Q: The target is a YbjN domain-containing protein: MNFNEFMESYANEVGGQFQEYDTNKSVVIYPLGGNRYQAVLGTLKKSDITNKPSIEFTSKVCEFNTGINLENLIRANATFCSARFVLVDDFIRVEAAILEESATEAVLKDIIEEVATVADAWEHKLTGQDVH

The starting minibinder is: NLRRNRLRFISQLKFLLEAFGVPGVDARDVVEENRGLEDYSDSREALMLRAAQIAAKVMKEYLAAQ

A model of the two together, with the target as the first chain:
Amino acid sequence: MNFNEFMESYANEVGGQFQEYDTNKSVVIYPLGGNRYQAVLGTLKKSDITNKPSIEFTSKVCEFNTGINLENLIRANATFCSARFVLVDDFIRVEAAILEESATEAVLKDIIEEVATVADAWEHKLTGQDVH
Amino acid sequence: NLRRNRLRFISQLKFLLEAFGVPGVDARDVVEENRGLEDYSDSREALMLRAAQIAAKVMKEYLAAQ
Repeated sequence: MNFNEFMESYANEVGGQFQEYDTNKSVVIYPLGGNRYQAVLGTLKKSDITNKPSIEFTSKVCEFNTGINLENLIRANATFCSARFVLVDDFIRVEAAILEESATEAVLKDIIEEVATVADAWEHKLTGQDVH
Repeated sequence: NLRRNRLRFISQLKFLLEAFGVPGVDARDVVEENRGLEDYSDSREALMLRAAQIAAKVMKEYLAAQ
């Protein structure tokens, strides 16, 4: 499987957009209906602990601020299949990862849909509007 | 409305640059240097695509300068 070819093909399949950054990094702009879209960034890398080839996905929820209840996000993580909230740099993000050896196109499509859906839904939930 | 779209664009661009590992680049400076390249349309899709395209350009320039 060529990861960026998969990302481009999937973006076209769902009626979204694709942007490549390098051989290991690309973005799908995922349509969620109602003229809503969410960018999902994909990266090929190695697992830091096991040193195995892996695929990581990340999407922005919103900029972090002290009004955000991080406990609520941690509790919500228990309700998702693959996706998890994380705080990285200035942003609350939704992230997921899978080993490349375990990745099928069907699994990757499901992960991307979940990441996009959760990130978009919680952007609205945490900000109340489309300010981000 | 233009101010809100600009702020959403800056936030999206900042996220892309941080996530793909372009350190020390201020998204506000990138927007100023690329005036006329950003699309301030009301379309969320267009805003995200344009931010992704500009981030890709910035990343390539950064890597070329290393």

A: All structures and outcomes here come from a structural model, so they are plausible predictions, not measurements.

Q: What happens when the binder takes arginine 44 to methionine and alanine 55 to glutamate?

A: The modelled interface deteriorates sharply. Arg44 forms salt bridges with the target's Asp120 and Glu123 and hydrogen bonds with its Gln38 and Tyr37 backbone, while binder Ala55 rests against target Tyr21. The mutant cannot be placed reliably, and neither substitution can be blamed alone. The start remains the running best.

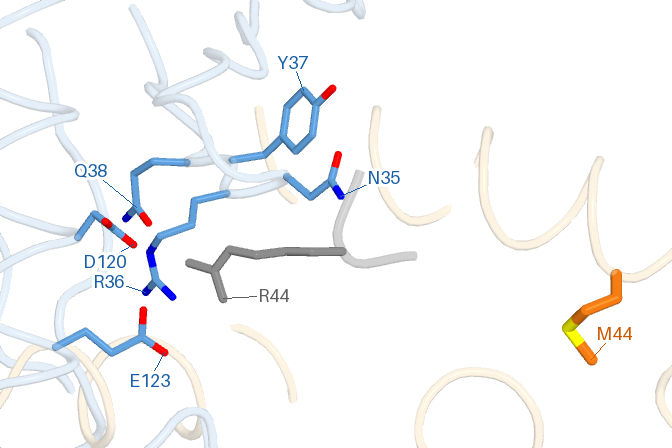
Arginine 44 (gray) to methionine (orange), overlaid on the earlier pose, with target Tyr37, Gln38, Asp120 and Glu123 in blue. Only one of the repeated predictions is pictured each time, with dashes for its possible hydrogen bonds; some don't hold up in repeat predictions, and the text doesn't count them.

Q: What about phenylalanine 15 to tyrosine with arginine 44 to leucine?

A: Predicted binding is greatly reduced. Tyr15 keeps most of the original ring's neighbours and hydrogen-bonds to target Thr58, but leaves target Leu41. Leu44 only grazes the target's Asn35 and Tyr37, giving up the arginine's polar network. Binder Arg8 also loses its salt bridge to target Asp130.

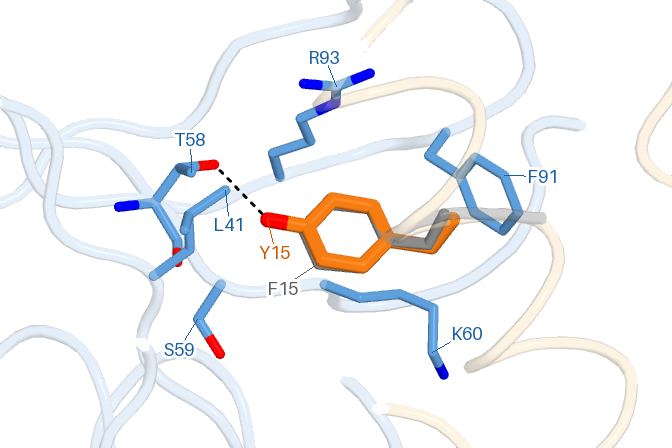
Phenylalanine 15 to tyrosine, among target Leu41, Thr58, Phe91 and Arg93.

Q: And phenylalanine 20 to tyrosine with alanine 52 to glycine?

A: The modelled interface deteriorates. Tyr20 still meets the target's Tyr21, Lys25 and Leu41, but not Val27. Gly52 keeps a backbone hydrogen bond to target Tyr21 yet loses the packing against Gln19, and the binder's Ala55 and Ala56 lose contacts too. Glycine may loosen this helix, though its effect is not isolated.

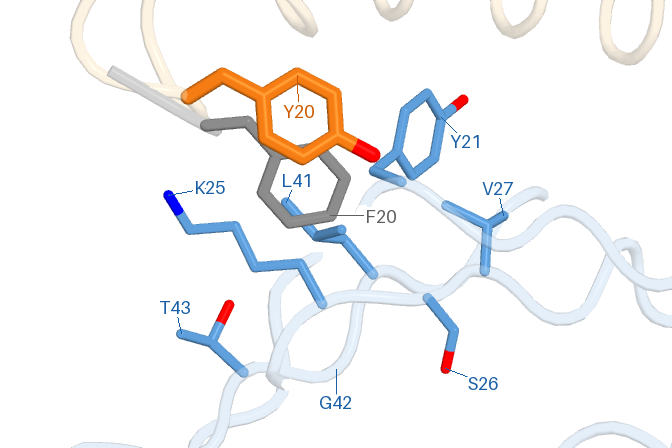
Phenylalanine 20 to tyrosine, beside target Tyr21, Lys25, Val27 and Leu41.

Q: How does arginine 44 to glycine fare alongside methionine 59 to lysine?

A: Predicted binding is reduced. Gly44 has no side chain to reach the target's acidic residues and makes no lasting contact. Lys59 trades methionine's packing against target Tyr21 for a faint brush with Asp22 and Lys25. Either loss could contribute.

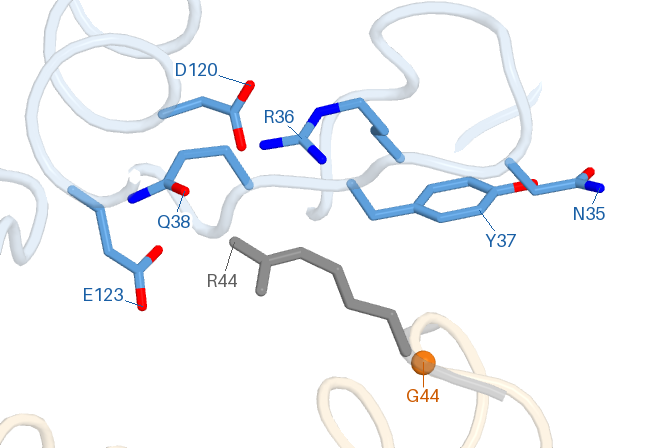
Arginine 44 to glycine, near target Tyr37, Gln38, Asp120 and Glu123.

Q: What does phenylalanine 15 to tryptophan do?

A: It leaves predicted binding essentially unchanged. Like phenylalanine, Trp15 lies against the target's Leu41, Thr58, Ser59, Lys60, Phe91 and Arg93, and it also reaches Ala39. The binder's Arg8, Leu16 and Ala55 lose contacts, perhaps offsetting that gain. The start stays the running best.

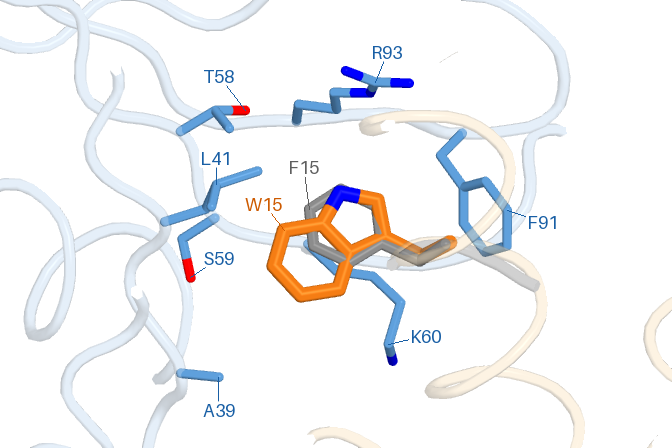
Phenylalanine 15 to tryptophan, among target Ala39, Leu41, Lys60 and Phe91.

Q: What about glutamate 45 to threonine with methionine 48 to valine?

A: This mutant's modelled interface deteriorates. Glu45 hydrogen-bonds to the target's Gln17 and Tyr37, whereas Thr45 bonds to its Asn35 backbone and simply leans on Tyr37. Val48 keeps target Ile29 but exchanges Tyr37 and Gln38 for Ala39. Both replacements are shorter and beta-branched, which may cost reach and helix stability.

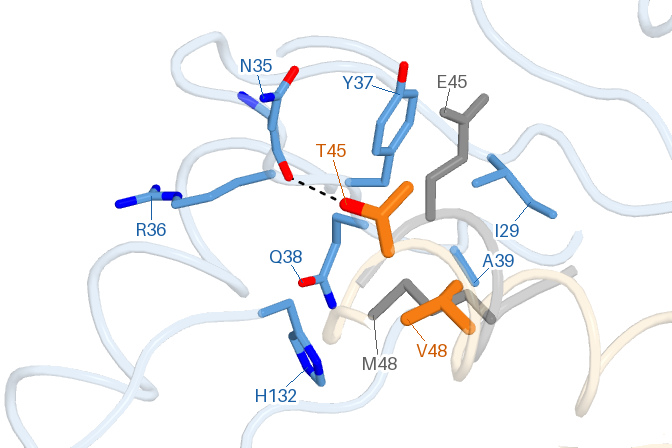
Glutamate 45 to threonine and methionine 48 to valine, with target Ile29, Asn35, Tyr37 and Ala39.

Q: And lysine 14 to glutamate?

A: Predicted binding is reduced. Lys14 pairs with the target's Glu63 and Asp90 and lies against its Phe91. Glu14 loses these contacts and brings a negative charge close to Glu63. A new hydrogen bond from binder Ser11 to that same glutamate apparently cannot compensate.

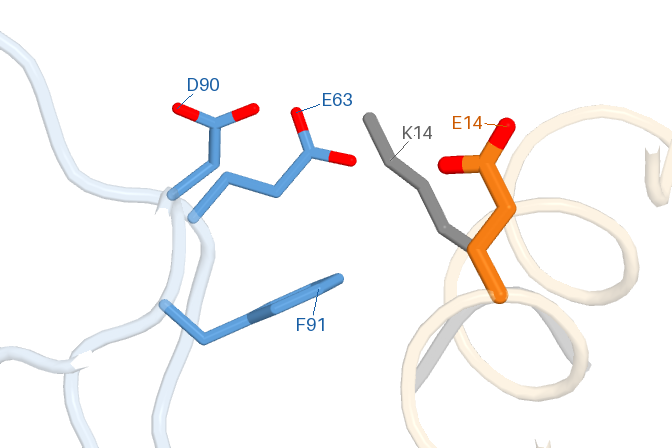
Lysine 14 to glutamate, facing target Glu63, Asp90 and Phe91.

Q: What follows from phenylalanine 15 to glutamate?

A: The modelled interface deteriorates severely, leaving no dependable bound arrangement. Although target Lys60 and Arg93 are positively charged, the site probably needs a broad ring against those side chains more than an opposite charge.

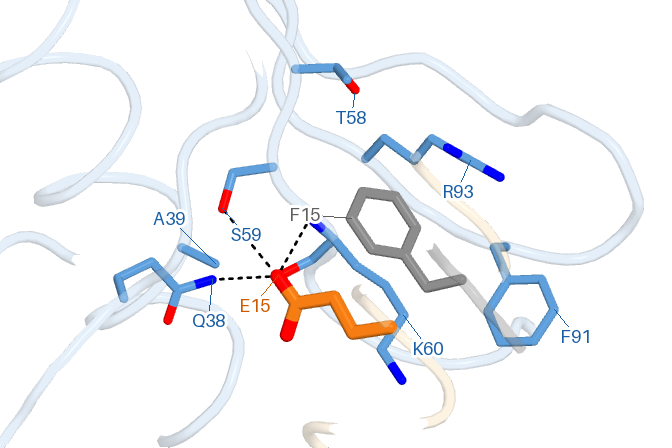
Phenylalanine 15 to glutamate, with target Lys60, Phe91 and Arg93.

Q: How about alanine 56 to glutamine?

A: Predicted binding is reduced. Gln56 touches target Gln19 and Tyr21 just as alanine does, so the local contacts do not explain the result. Binder Arg8 loses its salt bridge, but that also happens in the Trp15 mutant without an overall cost.

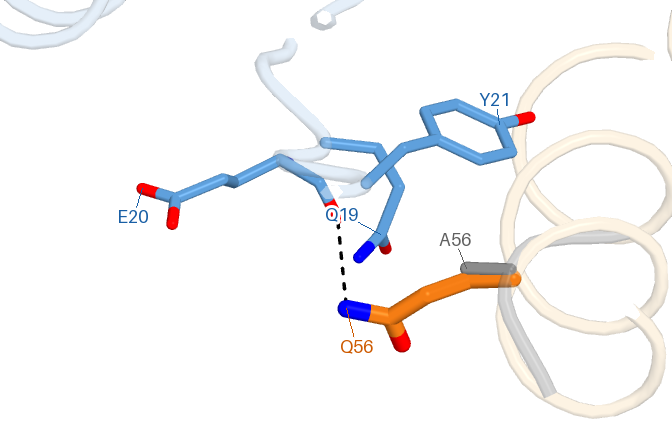
Alanine 56 to glutamine, beside target Gln19, Glu20 and Tyr21.

Q: And phenylalanine 15 to glutamine?

A: Predicted binding is strongly reduced, and the binder's position becomes uncertain. Glutamine is neutral, so glutamate's charge is unlikely to be the whole problem here. Both remove the ring that nestles against target Phe91 and its neighbours.

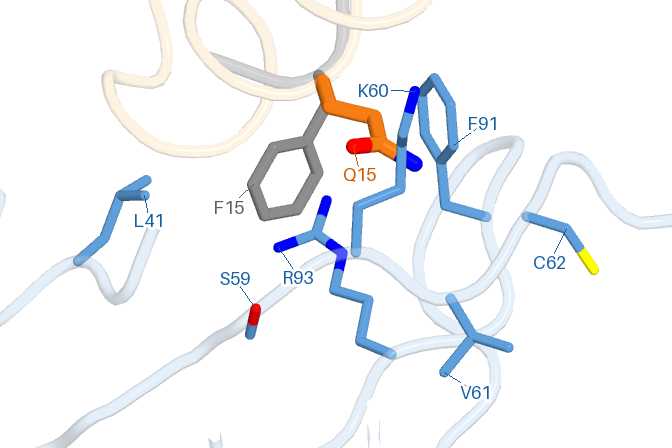
Phenylalanine 15 to glutamine, overlaid on the earlier pose, with target Leu41, Lys60, Phe91 and Arg93.

Q: What about arginine 4 to tyrosine with phenylalanine 15 to leucine?

A: The modelled interface deteriorates badly, with no trustworthy placement from which to read new contacts. In the running best, Arg4 only skims target Asp130 while Phe15 is extensively packed. That points toward position 15, though this mutant cannot separate the two.

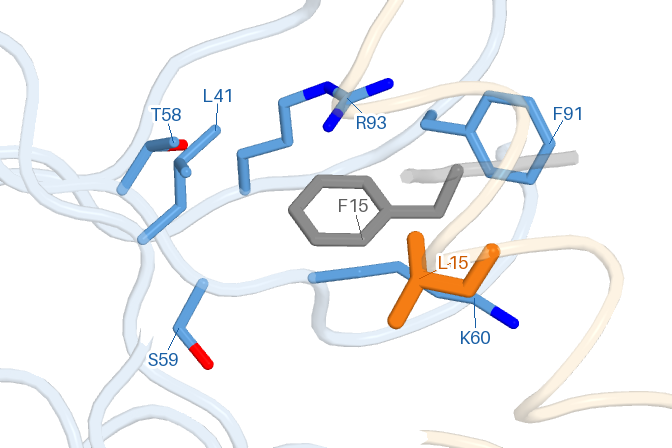
Phenylalanine 15 to leucine, among target Leu41, Thr58, Phe91 and Arg93.

Q: What comes of glutamate 18 to tyrosine with alanine 55 to leucine?

A: Predicted binding is greatly reduced, and no reliable complex emerges. Glu18 sits against the target's Asp90 and Phe91, despite the like charges of Asp89 and Asp90, and Ala55 meets target Tyr21. Added bulk at either position might outweigh any relief from repulsion.

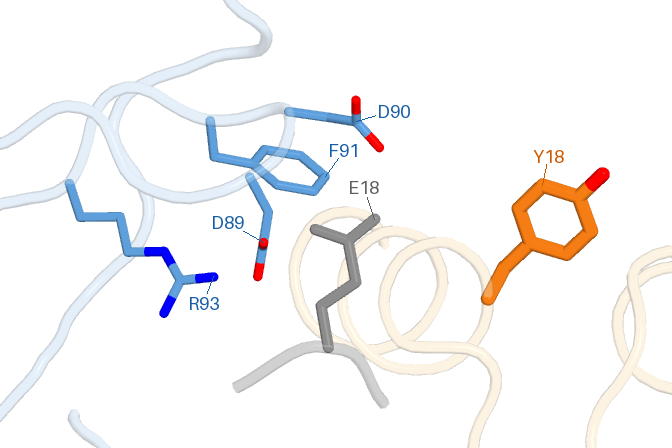
Glutamate 18 to tyrosine, overlaid on the earlier pose, with target Asp89, Asp90 and Phe91.

Q: And arginine 44 to phenylalanine alone?

A: The modelled interface deteriorates. Phe44 makes only glancing contact with target Tyr37, and the arginine's salt bridges and hydrogen bonds disappear, although binder Phe20 gains a backbone hydrogen bond to target Lys25. Together with the other Arg44 mutants, this suggests the site needs charge and hydrogen bonding more than bulk.

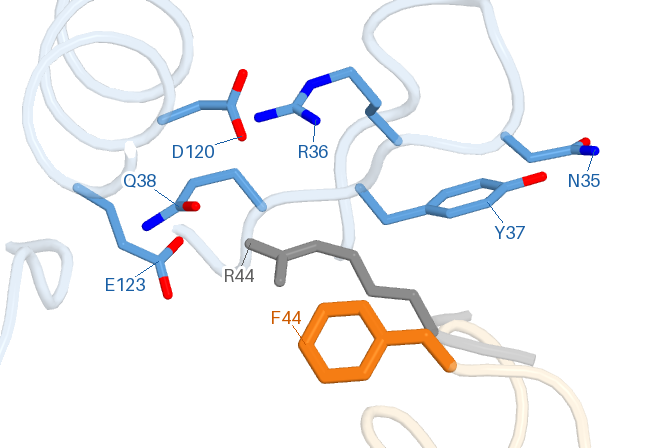
Arginine 44 to phenylalanine, near target Tyr37, Gln38, Asp120 and Glu123.

Q: What does phenylalanine 15 to leucine do by itself?

A: Predicted binding is drastically reduced, again without a credible placement. This substitution is therefore enough to account for the earlier result with Tyr4. Leucine is hydrophobic, but presumably cannot cover the surface around target Lys60, Phe91 and Arg93 as a flat ring does.

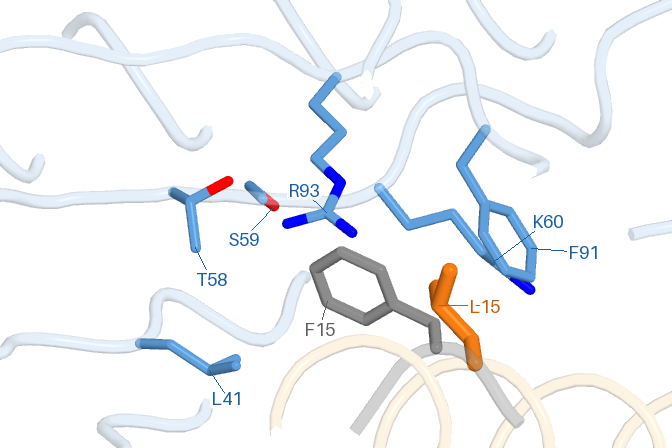
Phenylalanine 15 to leucine, overlaid on the earlier pose, with target Lys60, Phe91 and Arg93.

Q: How about phenylalanine 20 to leucine?

A: The modelled interface improves, and this mutant becomes the running best. Leu20 retains the target's Tyr21, Lys25 and Leu41 but not Val27. The binder's Phe15 and Leu16 lose touch with target Leu41, and its Arg8 loses the salt bridge. These losses do not explain the gain; a smaller hydrophobic side chain may simply fit more comfortably.

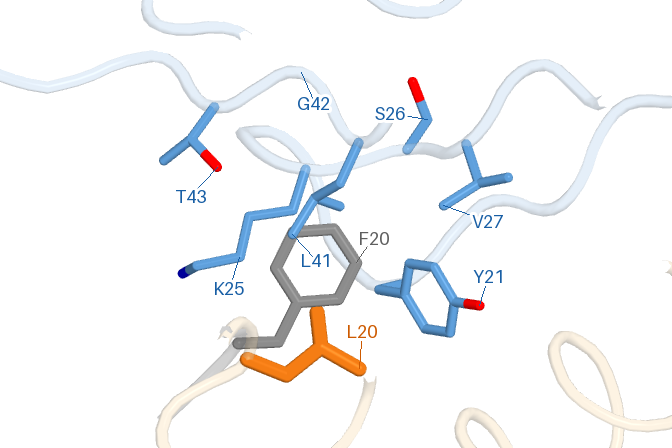
Phenylalanine 20 to leucine, beside target Tyr21, Lys25, Val27 and Leu41.

Q: From there, what about leucine 20 to aspartate?

A: Predicted binding is reduced, so Leu20 stays. Asp20 gains a salt bridge and a backbone hydrogen bond with target Lys25 but loses Leu41. Binder Lys14 also loses its bridge to target Glu63, and binder Ala52 its hydrogen bond to target Tyr21. Nonpolar packing seems worth more here than a charge pair.

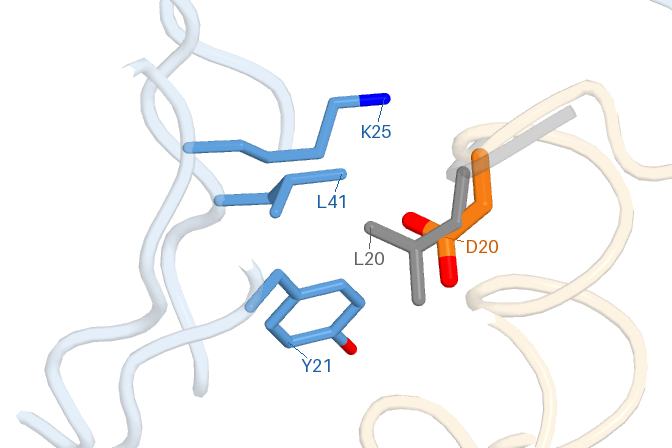
Leucine 20 to aspartate, with target Tyr21, Lys25 and Leu41.

Q: And proline 23 to arginine with methionine 59 to tyrosine?

A: Predicted binding is improved, and both substitutions join Leu20 in the running best. Where Pro23 makes no stable contact, Arg23 reaches from the binder's loop to form a salt bridge with target Asp89. Tyr59 preserves the packing against target Tyr21 and adds hydrogen bonds to Asp22 and Lys25. Either or both may drive the gain, which comes despite binder Arg44 losing target Gln38 and Asp120.

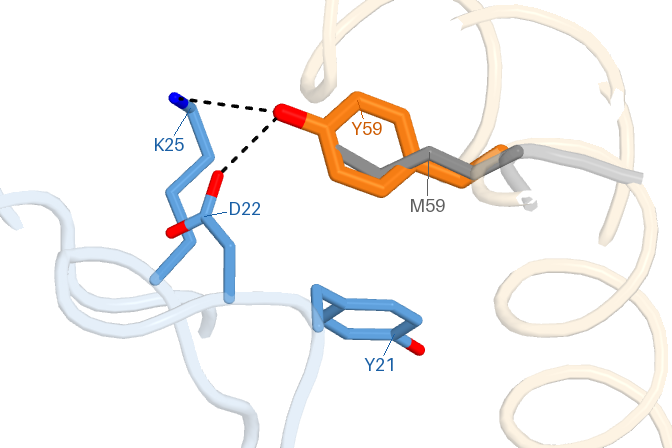
Methionine 59 to tyrosine, beside target Tyr21, Asp22 and Lys25.

Q: What does arginine 8 to alanine do?

A: Predicted binding is about the same, and the running best keeps Arg8. That arginine now hydrogen-bonds to the backbone of target Asp130 and rests on Val131. Ala8 does neither, and binder Ser11 loses a hydrogen bond to target Lys60. Binder Met48 gains contact with target Gln38 and Ala39, which may compensate.

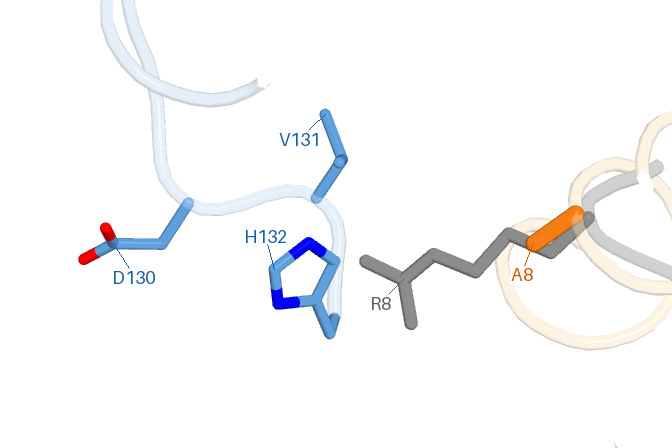
Arginine 8 to alanine, near target Asp130, Val131 and His132.

Q: Which design is best overall?

A: The one carrying Leu20, Arg23 and Tyr59. Its interface is confidently modelled, and predicted binding is greatly improved over the start. Its sequence is: NLRRNRLRFISQLKFLLEALGVRGVDARDVVEENRGLEDYSDSREALMLRAAQIAAKVYKEYLAAQ

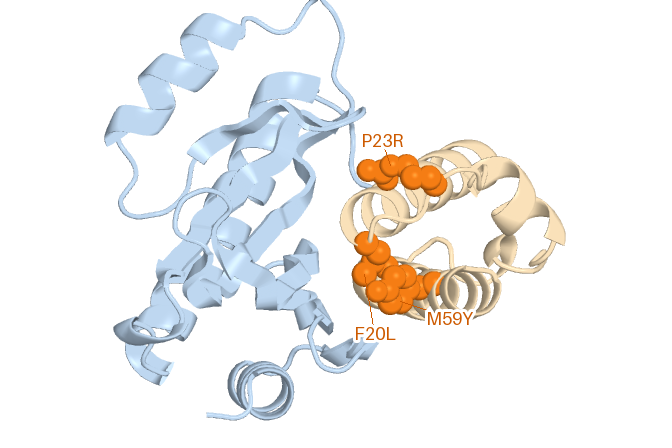
The final complex, with the target pale blue, the binder pale orange and side chains that differ from the start as orange spheres.

Q: What does this target want from a binder?

A: On the binder's first helix, the predictions favor phenylalanine at 15, against target Lys60, Phe91 and Arg93. Tryptophan is tolerated, while leucine, glutamine and glutamate are very costly. Tyrosine fares poorly too, but appears only alongside another substitution. Position 20 prefers leucine to phenylalanine or aspartate.

They also favor positive charges facing the target's acidic residues: Lys14 toward Glu63 and Asp90, Arg44 toward Glu123, and possibly Arg23 toward Asp89. Reversing the charge at 14 or removing it at 44 is best avoided, whereas Arg8 appears dispensable.

Along the binder's third helix, they favor keeping the long Glu45 and Met48 beside target Tyr37, and alanines at 52, 55 and 56 against target Gln19 and Tyr21, though of these only position 56 is varied alone. Tyrosine at 59, which combines ring packing with hydrogen bonds, is favored together with Arg23.